Designing a minibinder against the DUF11 domain-containing protein from Zavarzinia aquatilis

Target: MAYVRWLGRAVFVLAMTCASSEMVSTAAAQSGSATGGAEFSVVPPESPVKVTLTAWLVTTDAKGEDVYAPAETARPGDLIEYRVESVNESGKPLKGQVLNLPIPPGTTYVGGSASPAAVQASIDGGKTFAPVPLMREVAKPGGGTEKIQVPVTEYRALRWVVGIQAPGQRAHVKARIKVDGASGETP
Starting binder, the first parent sequence: MERRRRRENARFSLAFIGFYLQMQALYQNQDNLSPRQRERARRFMEELRREYERQMREWEEAWRRQ

Structure prediction before any mutation:
């Protein structure tokens, strides 16, 4: 078995090596057939797990409550919530199940938005994961070290550990990203 | 042209995550596949990678033009 570092790299590379223009276009079209809160239900042949992905534009109403609309377009600063469901359709228990959610290029993870909150993150593209919040040691002026939180802007992937997934069992996860390019400053 | 690219960022991100999730589902369950199923999955994953690589380059080019 490859180490987590190798697995993350291999998975990302395999995703980059496996696509064909026709196949990806078909999958993108199918995933985009419900572009509003779009459900991506295309699964590879022979997978024992069905994965469904939807995306929601998040805004706030006058009462300060979240309002969800289908994420058909994305502009700098838009807040997008991805929702993932997996279902074990194999008829037998599956072990070692995880759900990895990559943070797309040009977007930034919204800290604290993961649900379930017991989540891991990676700063190296999914090669290694550790529980959120990620910590690093930095040198102090004058010697010694201190731990600081890794900024969420460095997060590139999330992982939830599902573990054993019983026949027919569903797992639901979600997290939010913000589309890069919005000014962080107030005018 | 650039406005259309920005409108399509949500579609690209959804496709990117969707293909990654498909890859993850195959990888973590490969021991539950027959040798024939593993080979078909491997070929499928190779095809997905090529298309992801193309879409990533197109997305990065559109992003730089912002």
């Amino acid at each position: 078995m490859a180490y987590v570092r190798w697995l993350g790299r291999a998975v990302f590379v395999l995703a980059m090596t496996c696509a064909s223009s026709e196949m990806v276009s078909t999958a993108a079209a199918q995933s985009g057939s419900a572009t509003g809160g779009a459900e991506f239900s295309v699964v590879p042949p022979e997978s024992p797990v069905k994965v469904t992905l939807t995306a929601w534009l998040v805004t706030t109403d006058a009462k300060g409550e979240d309002v969800y609309a289908p994420a058909e377009t994305a502009r700098p600063g838009d807040l997008i919530e991805y929702r993932v469901e997996s279902v074990n359709e194999s008829g037998k228990p599956l072990k070692g199940q995880v759900l990895n959610l990559p943070i797309p290029p040009g977007t930034t993870y919204v800290g604290g938005s993961a649900s379930p909150a017991a989540v891991q993150a990676s700063i190296d593209g999914g090669k290694t994961f550790a529980p959120v919040p990620l910590m690093r040691e930095v040198a102090k002026p004058g010697g010694g070290t201190e731990k600081i939180q890794v900024p969420v802007t460095e997060y590139r992937a999330l992982r939830w550990v599902v573990g054993i997934q019983a026949p027919g069992q569903r797992a639901h996860v979600k997290a939010r990203i913000k589309v890069d390019g919005a000014s962080g400053e107030t005018p | 042209m650039e406005r259309r690219r920005r409108r399509e960022n949500a579609r690209f991100s959804l496709a990117f995550i969707g293909f990654y999730l498909q890859m993850q589902a195959l990888y973590q369950n490969q021991d539950n596949l027959s040798p024939r199923q593993r080979e078909r999955a491997r070929r499928f994953m190779e095809e997905l990678r090529r298309e992801y690589e193309r879409q990533m380059r197109e997305w990065e080019e559109a992003w730089r033009r912002q």

Every structure and every binding effect described here is computed, not measured in a laboratory.

1. Q: Leu48 lies on the binder's second helix, loosely touching target residues Ala15 to Ser20. What does the mutation Leu48Gln do?
A: The predicted binding is about level with that of the parent sequence, which stays in place. Gln48 has no lasting contact with the target. The modelled pose shifts a little, and the binder's Leu26 and Ala41 now pack against target Glu46. The original leucine's hold was loose, which may be why swapping it for a polar side chain costs so little.

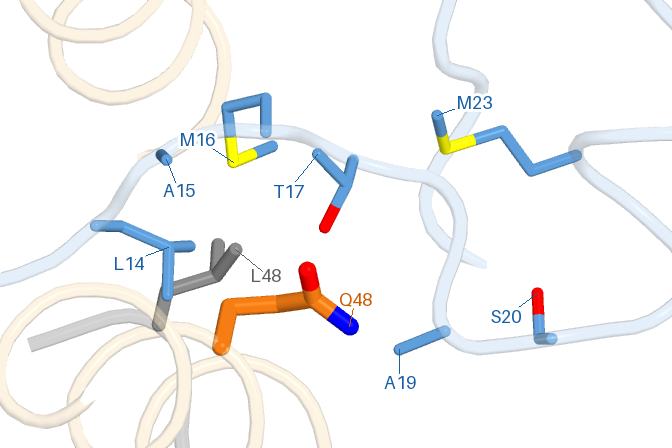
Close-up of Leu48Gln, with the old side chain in gray, the new one in orange and the target's residues, including Met16, Ala19 and Met23, in blue. These views use one predicted model apiece and draw its polar contacts as dashes; the text goes by what most predictions agree on, which may be fewer bonds.

2. Q: Glu46 and Tyr52 are both on the second helix, and neither has a steady contact with the target. What happens with Glu46Met/Tyr52Pro?
A: Little changes: the modelled interaction is neither clearly stronger nor clearly weaker, and the parent sequence is kept. Met46 and Pro52 also lack steady contacts. After a small shift, the binder's Leu14 reaches target Glu39. Since the two mutations come together, their separate effects can't be told apart.

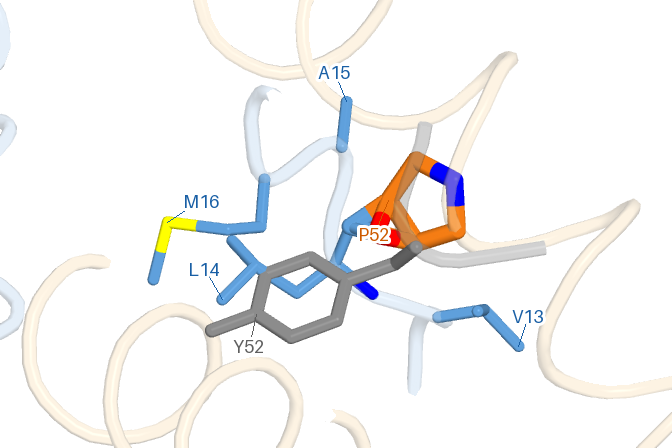
Close-up of Tyr52Pro, with target residues Val13, Leu14, Ala15 and Met16.

3. Q: On the first helix, Gln28 packs against target Gln97, and its side chain hydrogen-bonds to the backbone of target Val98. How does Gln28Trp fare?
A: It is a far poorer predicted binder, and the parent sequence is unchanged. The model finds no binding arrangement it can trust, so no new contacts can be described. A likely reason is that tryptophan is much bulkier and lacks the polar amide group that glutamine offers to this strand edge.

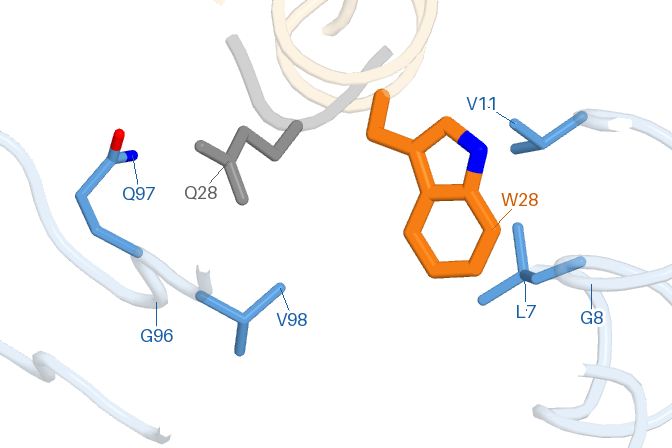
Close-up of Gln28Trp, the variant laid onto the earlier design's pose, with target residues Gly96, Gln97 and Val98.

4. Q: Phe12, on the first helix, has no steady contact with the target. What follows from Phe12Leu?
A: The modelled interaction gets stronger, and Phe12Leu is carried forward in a new parent sequence. Leu12 makes no steady contact either, so the gain isn't explained at the site itself. Elsewhere, binder Arg6 forms a backbone-to-backbone hydrogen bond with target Ala74, though it also comes close to the like-charged Arg75. The binder's Leu14 now packs on target Glu39. Whether these changes cause the improvement is uncertain.

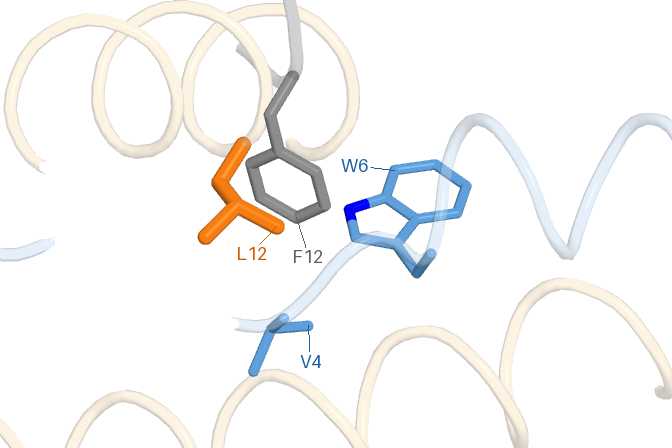
Close-up of Phe12Leu, with target residues Val4 and Trp6.

5. Q: Ile17 on the first helix packs against target Leu53, Tyr82, Leu101, Pro102 and Pro104, while Gln55 on the second packs against target Trp6. What is the result of Ile17Leu/Gln55Lys?
A: Predicted binding is far weaker, and the parent sequence stays. The model gives no dependable pose, so the fate of the old contacts is unknown. One mutation alters a side chain in a nonpolar pocket and the other adds a positive charge beside an aromatic residue. This trial can't say which matters.

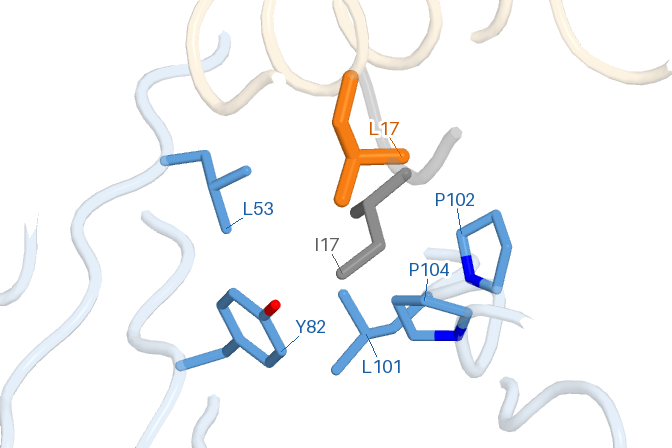
Close-up of Ile17Leu, with target residues Leu53, Tyr82, Leu101, Pro102 and Pro104.

6. Q: Ala15, on the first helix, lightly touches target Phe40. What does Ala15Glu do there?
A: This is a much poorer predicted binder, so the parent sequence is retained. Again no reliable pose emerges. Glutamate is larger than alanine and carries a negative charge, which probably suits a place beside an aromatic ring less well than a small nonpolar side chain does.

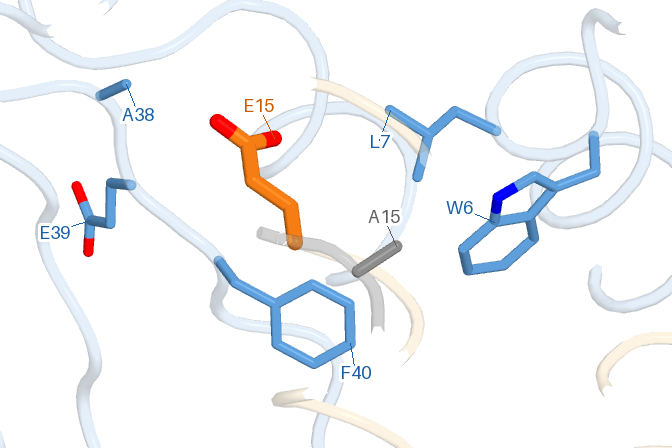
Close-up of Ala15Glu, the variant laid onto the earlier design's pose, with target residues Ala38, Glu39 and Phe40.

7. Q: Arg4 is near the start of the first helix and has no steady contact with the target. Does Arg4Leu change the prediction?
A: Hardly at all; the computed binding is much the same and the parent sequence remains. Leu4 makes no steady contact either, and the pose moves only modestly. Losing a positive charge here seems to matter little, as might be expected of a side chain that isn't engaging the target.

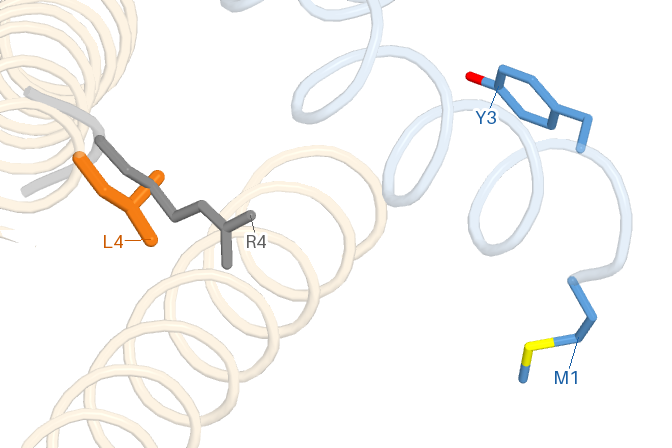
Close-up of Arg4Leu, with target residues Met1 and Tyr3.

8. Q: Gln55, on the second helix, packs against target Trp6. What if it becomes negatively charged, through Gln55Glu?
A: The variant is roughly as good a predicted binder as the parent sequence, which is kept. Glu55 still packs against Trp6, despite a shift in the pose. The two side chains are close in size, which may be why the contact survives the added charge.

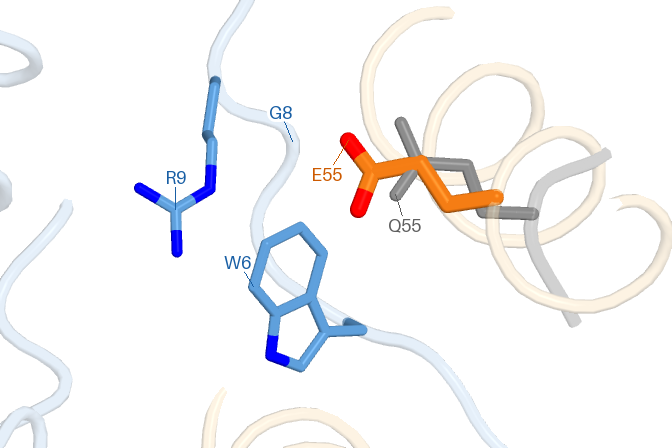
Close-up of Gln55Glu, the old binder laid onto the new pose, with target residues Trp6, Gly8 and Arg9.

9. Q: Asn9 brushes target Ala74, and Ser13, one helical turn further on, packs against target Pro104. What comes of Asn9Leu/Ser13Thr?
A: The pair is a better predicted binder, and both mutations join Phe12Leu in the new parent sequence. Thr13 keeps the Pro104 contact, while Leu9 has no steady one. Nearby, binder Arg6 trades its backbone pairing with target Ala74 for a side-chain hydrogen bond to that residue's backbone, packs on Pro76 and is no longer crowded against Arg75. Binder Gln24 gains Val98, but Phe16 loses Pro104. Relief of the like-charge contact may help; the two mutations' shares remain unknown.

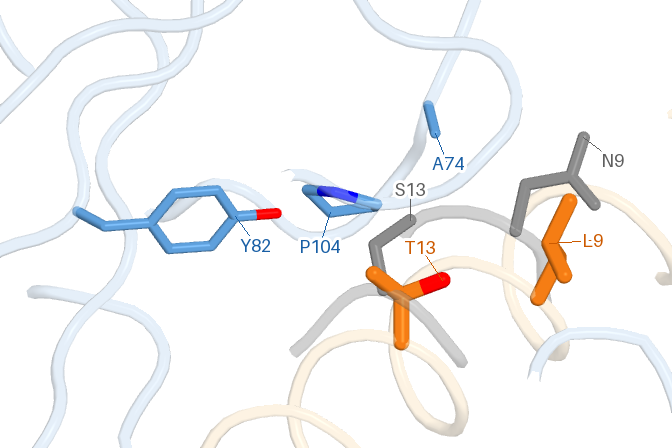
Close-up of Asn9Leu/Ser13Thr, with target residues Ala74, Tyr82 and Pro104.

10. Q: In the new parent sequence, Ala15 packs more firmly on target Phe40. How does Ala15Glu behave in this setting?
A: The modelled interaction gets weaker, and the parent sequence stands. Glu15 holds no steady contact with the target. The shifted pose also costs binder Ile17 its packing on Pro104, and binder Phe44 and Leu48 theirs on Met23. As before, a larger, charged side chain appears to be a poor substitute for alanine next to Phe40.

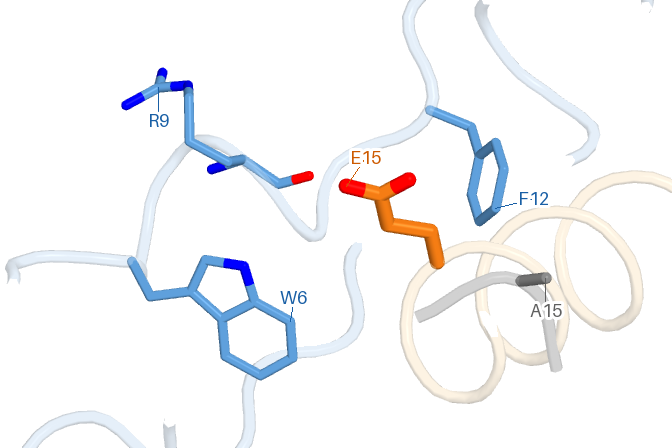
Close-up of Ala15Glu, the old binder laid onto the new pose, with target residues Trp6, Arg9 and Phe12.

11. Q: Glu51, on the second helix, packs along target Ala19, Ser20 and Ser21. Its backbone bonds to that of Ala19, and its side chain hydrogen-bonds to the backbone of Ser21. What does Glu51Phe do?
A: Predicted binding drops sharply, leaving the parent sequence as it was. Phe51 packs instead on target Ala10 and Leu14. Meanwhile binder Leu14 loses target Phe40, Tyr20 loses Asn100 and Phe44 loses Val42. Phenylalanine's side chain can't form the hydrogen bond that glutamate made, and its new nonpolar contacts evidently don't make up for the losses in the model.

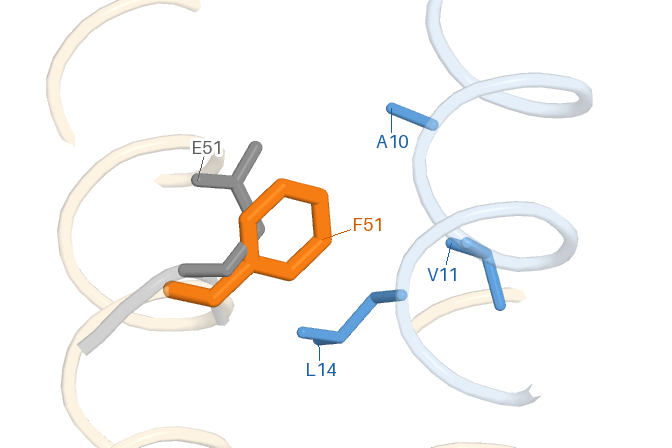
Close-up of Glu51Phe, the old binder laid onto the new pose, with target residues Ala10, Val11 and Leu14.

12. Q: Phe44, on the second helix, packs against target Met23, Val42, Pro44 and Pro45. What happens with Phe44Val?
A: The result is a far poorer predicted binder, and the parent sequence is kept. Val44 has no steady contact with the target. Binder Gln22 also loses its side-chain hydrogen bonds to the backbones of Val42 and Val51, and binder Leu14 leaves Glu39. Valine is probably too small to fill the space of the aromatic ring.

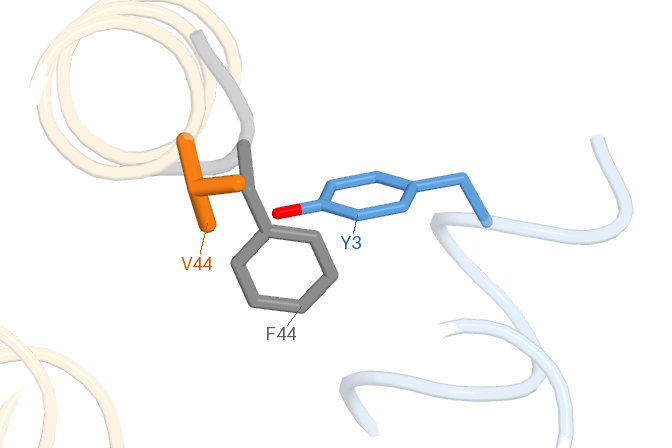
Close-up of Phe44Val, the old binder laid onto the new pose, with target residue Tyr3.

13. Q: Tyr52 now packs on target Leu14 and Cys18, and its backbone hydrogen-bonds to that of Ala19. What is the effect of Tyr52Leu?
A: It is a better predicted binder, so Tyr52Leu is added to the parent sequence alongside Asn9Leu, Phe12Leu and Ser13Thr. The contacts don't account for this. Leu52 has no steady contact, binder Leu48 loses Met23, and Glu51 loses both its packing on Ser20 and its hydrogen bond to the backbone of Ser21.

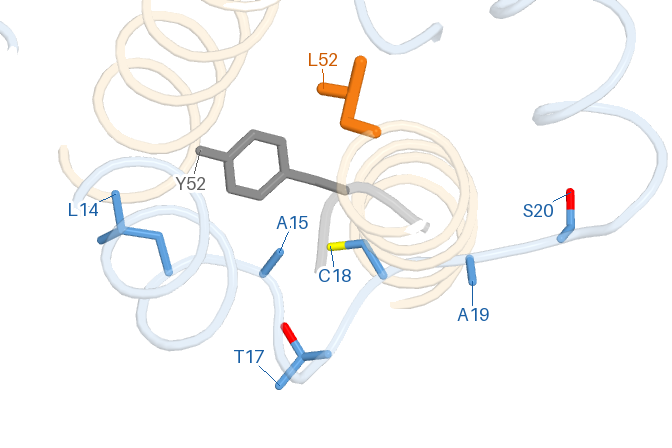
Close-up of Tyr52Leu, with target residues Leu14, Cys18, Ala19 and Ser20.

14. Q: Phe16, on the first helix, packs on target Leu7 and Val11, while Gln55 has no steady contact in this parent sequence. How does Phe16Arg/Gln55Lys compare?
A: The two come out about even in predicted binding, and the parent sequence stays. Arg16 only grazes target Val13, Leu14 and Ala15, but Lys55 packs on Met16 and Thr17. Binder Gln22 gives up Pro44. The new lysine contacts may offset the loss of nonpolar packing by Phe16, though the pair alone can't show this.

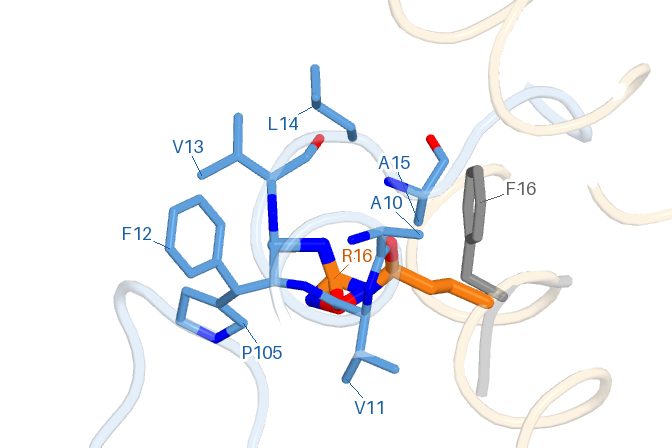
Close-up of Phe16Arg, with target residues including Val11, Val13, Leu14 and Ala15.

15. Q: Leu9, on the first helix, shows no steady contact with the target. What does shortening it, through Leu9Ala, do?
A: The modelled interaction becomes much weaker, and the parent sequence is unchanged. No trustworthy pose is found. Nothing in Leu9's contacts explains so large a drop; the bulk of the leucine may matter in some indirect way.

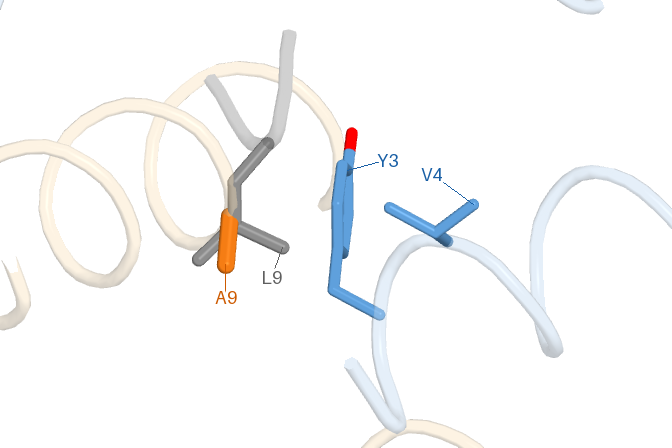
Close-up of Leu9Ala, with target residues Tyr3 and Val4.

16. Q: What does Phe16Arg do by itself, with Gln55 left in place?
A: It is a far poorer predicted binder, and the parent sequence remains. Arg16 has no steady contact, and the binder settles in a different pose, away from the packing of Phe16 on target Leu7 and Val11. A charged arginine is likely a poor match for that nonpolar patch. Beside the earlier pair, this suggests that Lys55 was compensating.

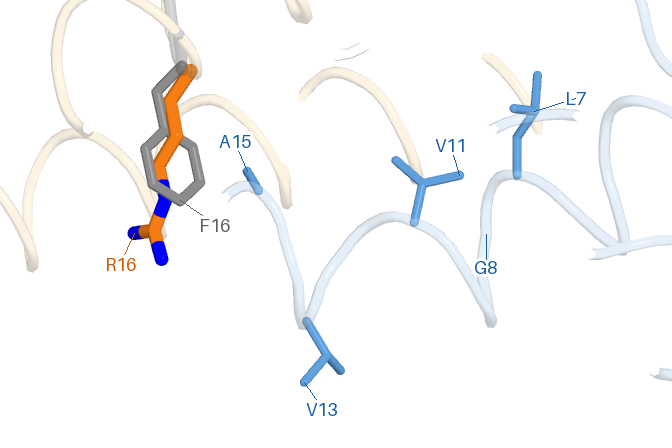
Close-up of Phe16Arg, with target residues Leu7, Val11, Val13 and Ala15.

17. Q: Ile17 packs on target Leu53, Tyr82, Pro102 and Pro104. What does Ile17Leu do without a second mutation?
A: Predicted binding is far weaker, and the parent sequence is kept. Leu17 holds Leu53, Tyr82 and Pro102 and gains Leu101, but loses Pro104. Around it, binder Leu14 loses Tyr82, Phe16 loses Val11 and Leu26 loses Pro44, while Arg6 again nears Arg75. Both side chains are nonpolar and equal in size, so the difference probably lies in shape.

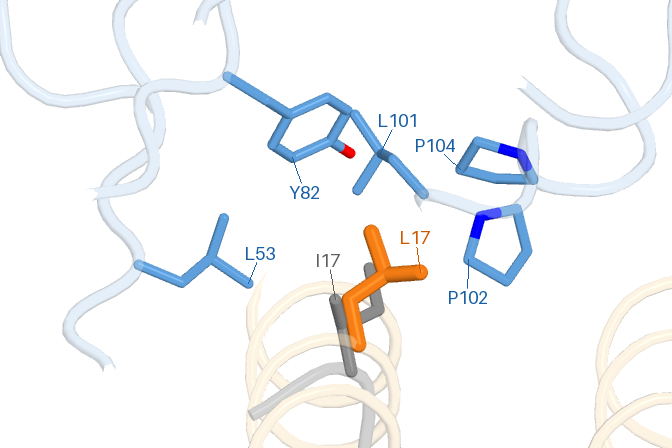
Close-up of Ile17Leu, with target residues Leu53, Tyr82, Leu101, Pro102 and Pro104.

The best design is the parent sequence reached with Tyr52Leu. It carries Asn9Leu, Phe12Leu, Ser13Thr and Tyr52Leu, and is a far better predicted binder than the starting design.

Final binder: MERRRRRELARLTLAFIGFYLQMQALYQNQDNLSPRQRERARRFMEELRRELERQMREWEEAWRRQ

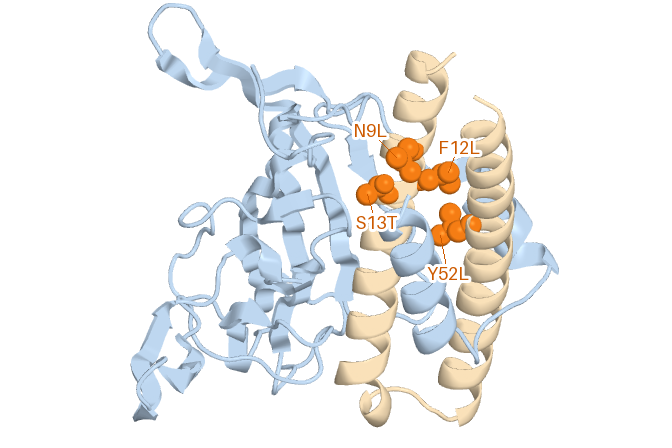
The whole final complex, with the target in pale blue, the binder in pale orange and the side chains that differ from the start as orange spheres.

What does this target want from a binder? The predictions favor a first helix with a nonpolar face. Ile17 should stay isoleucine, set among target Leu53, Tyr82, Pro102 and Pro104; leucine fails there alone and in a pair. Position 15 should stay small beside Phe40, since glutamate does worse in both trials. Position 16 favors an aromatic side chain against Leu7 and Val11; arginine holds level only when Lys55 accompanies it.

Position 28 calls for glutamine's polar side chain at Gln97 and Val98, and tryptophan is best avoided. On the second helix, position 44 needs a large aromatic side chain among Met23, Val42, Pro44 and Pro45, and Glu51 is preferable to phenylalanine.

Leucine is favored at positions 9, 12 and 52, although the contacts don't say why, and its benefit at position 9 over the original asparagine was never separated from that of Thr13. Positions 4 and 48 tolerate the changes tried, as does position 55 when glutamine becomes glutamate.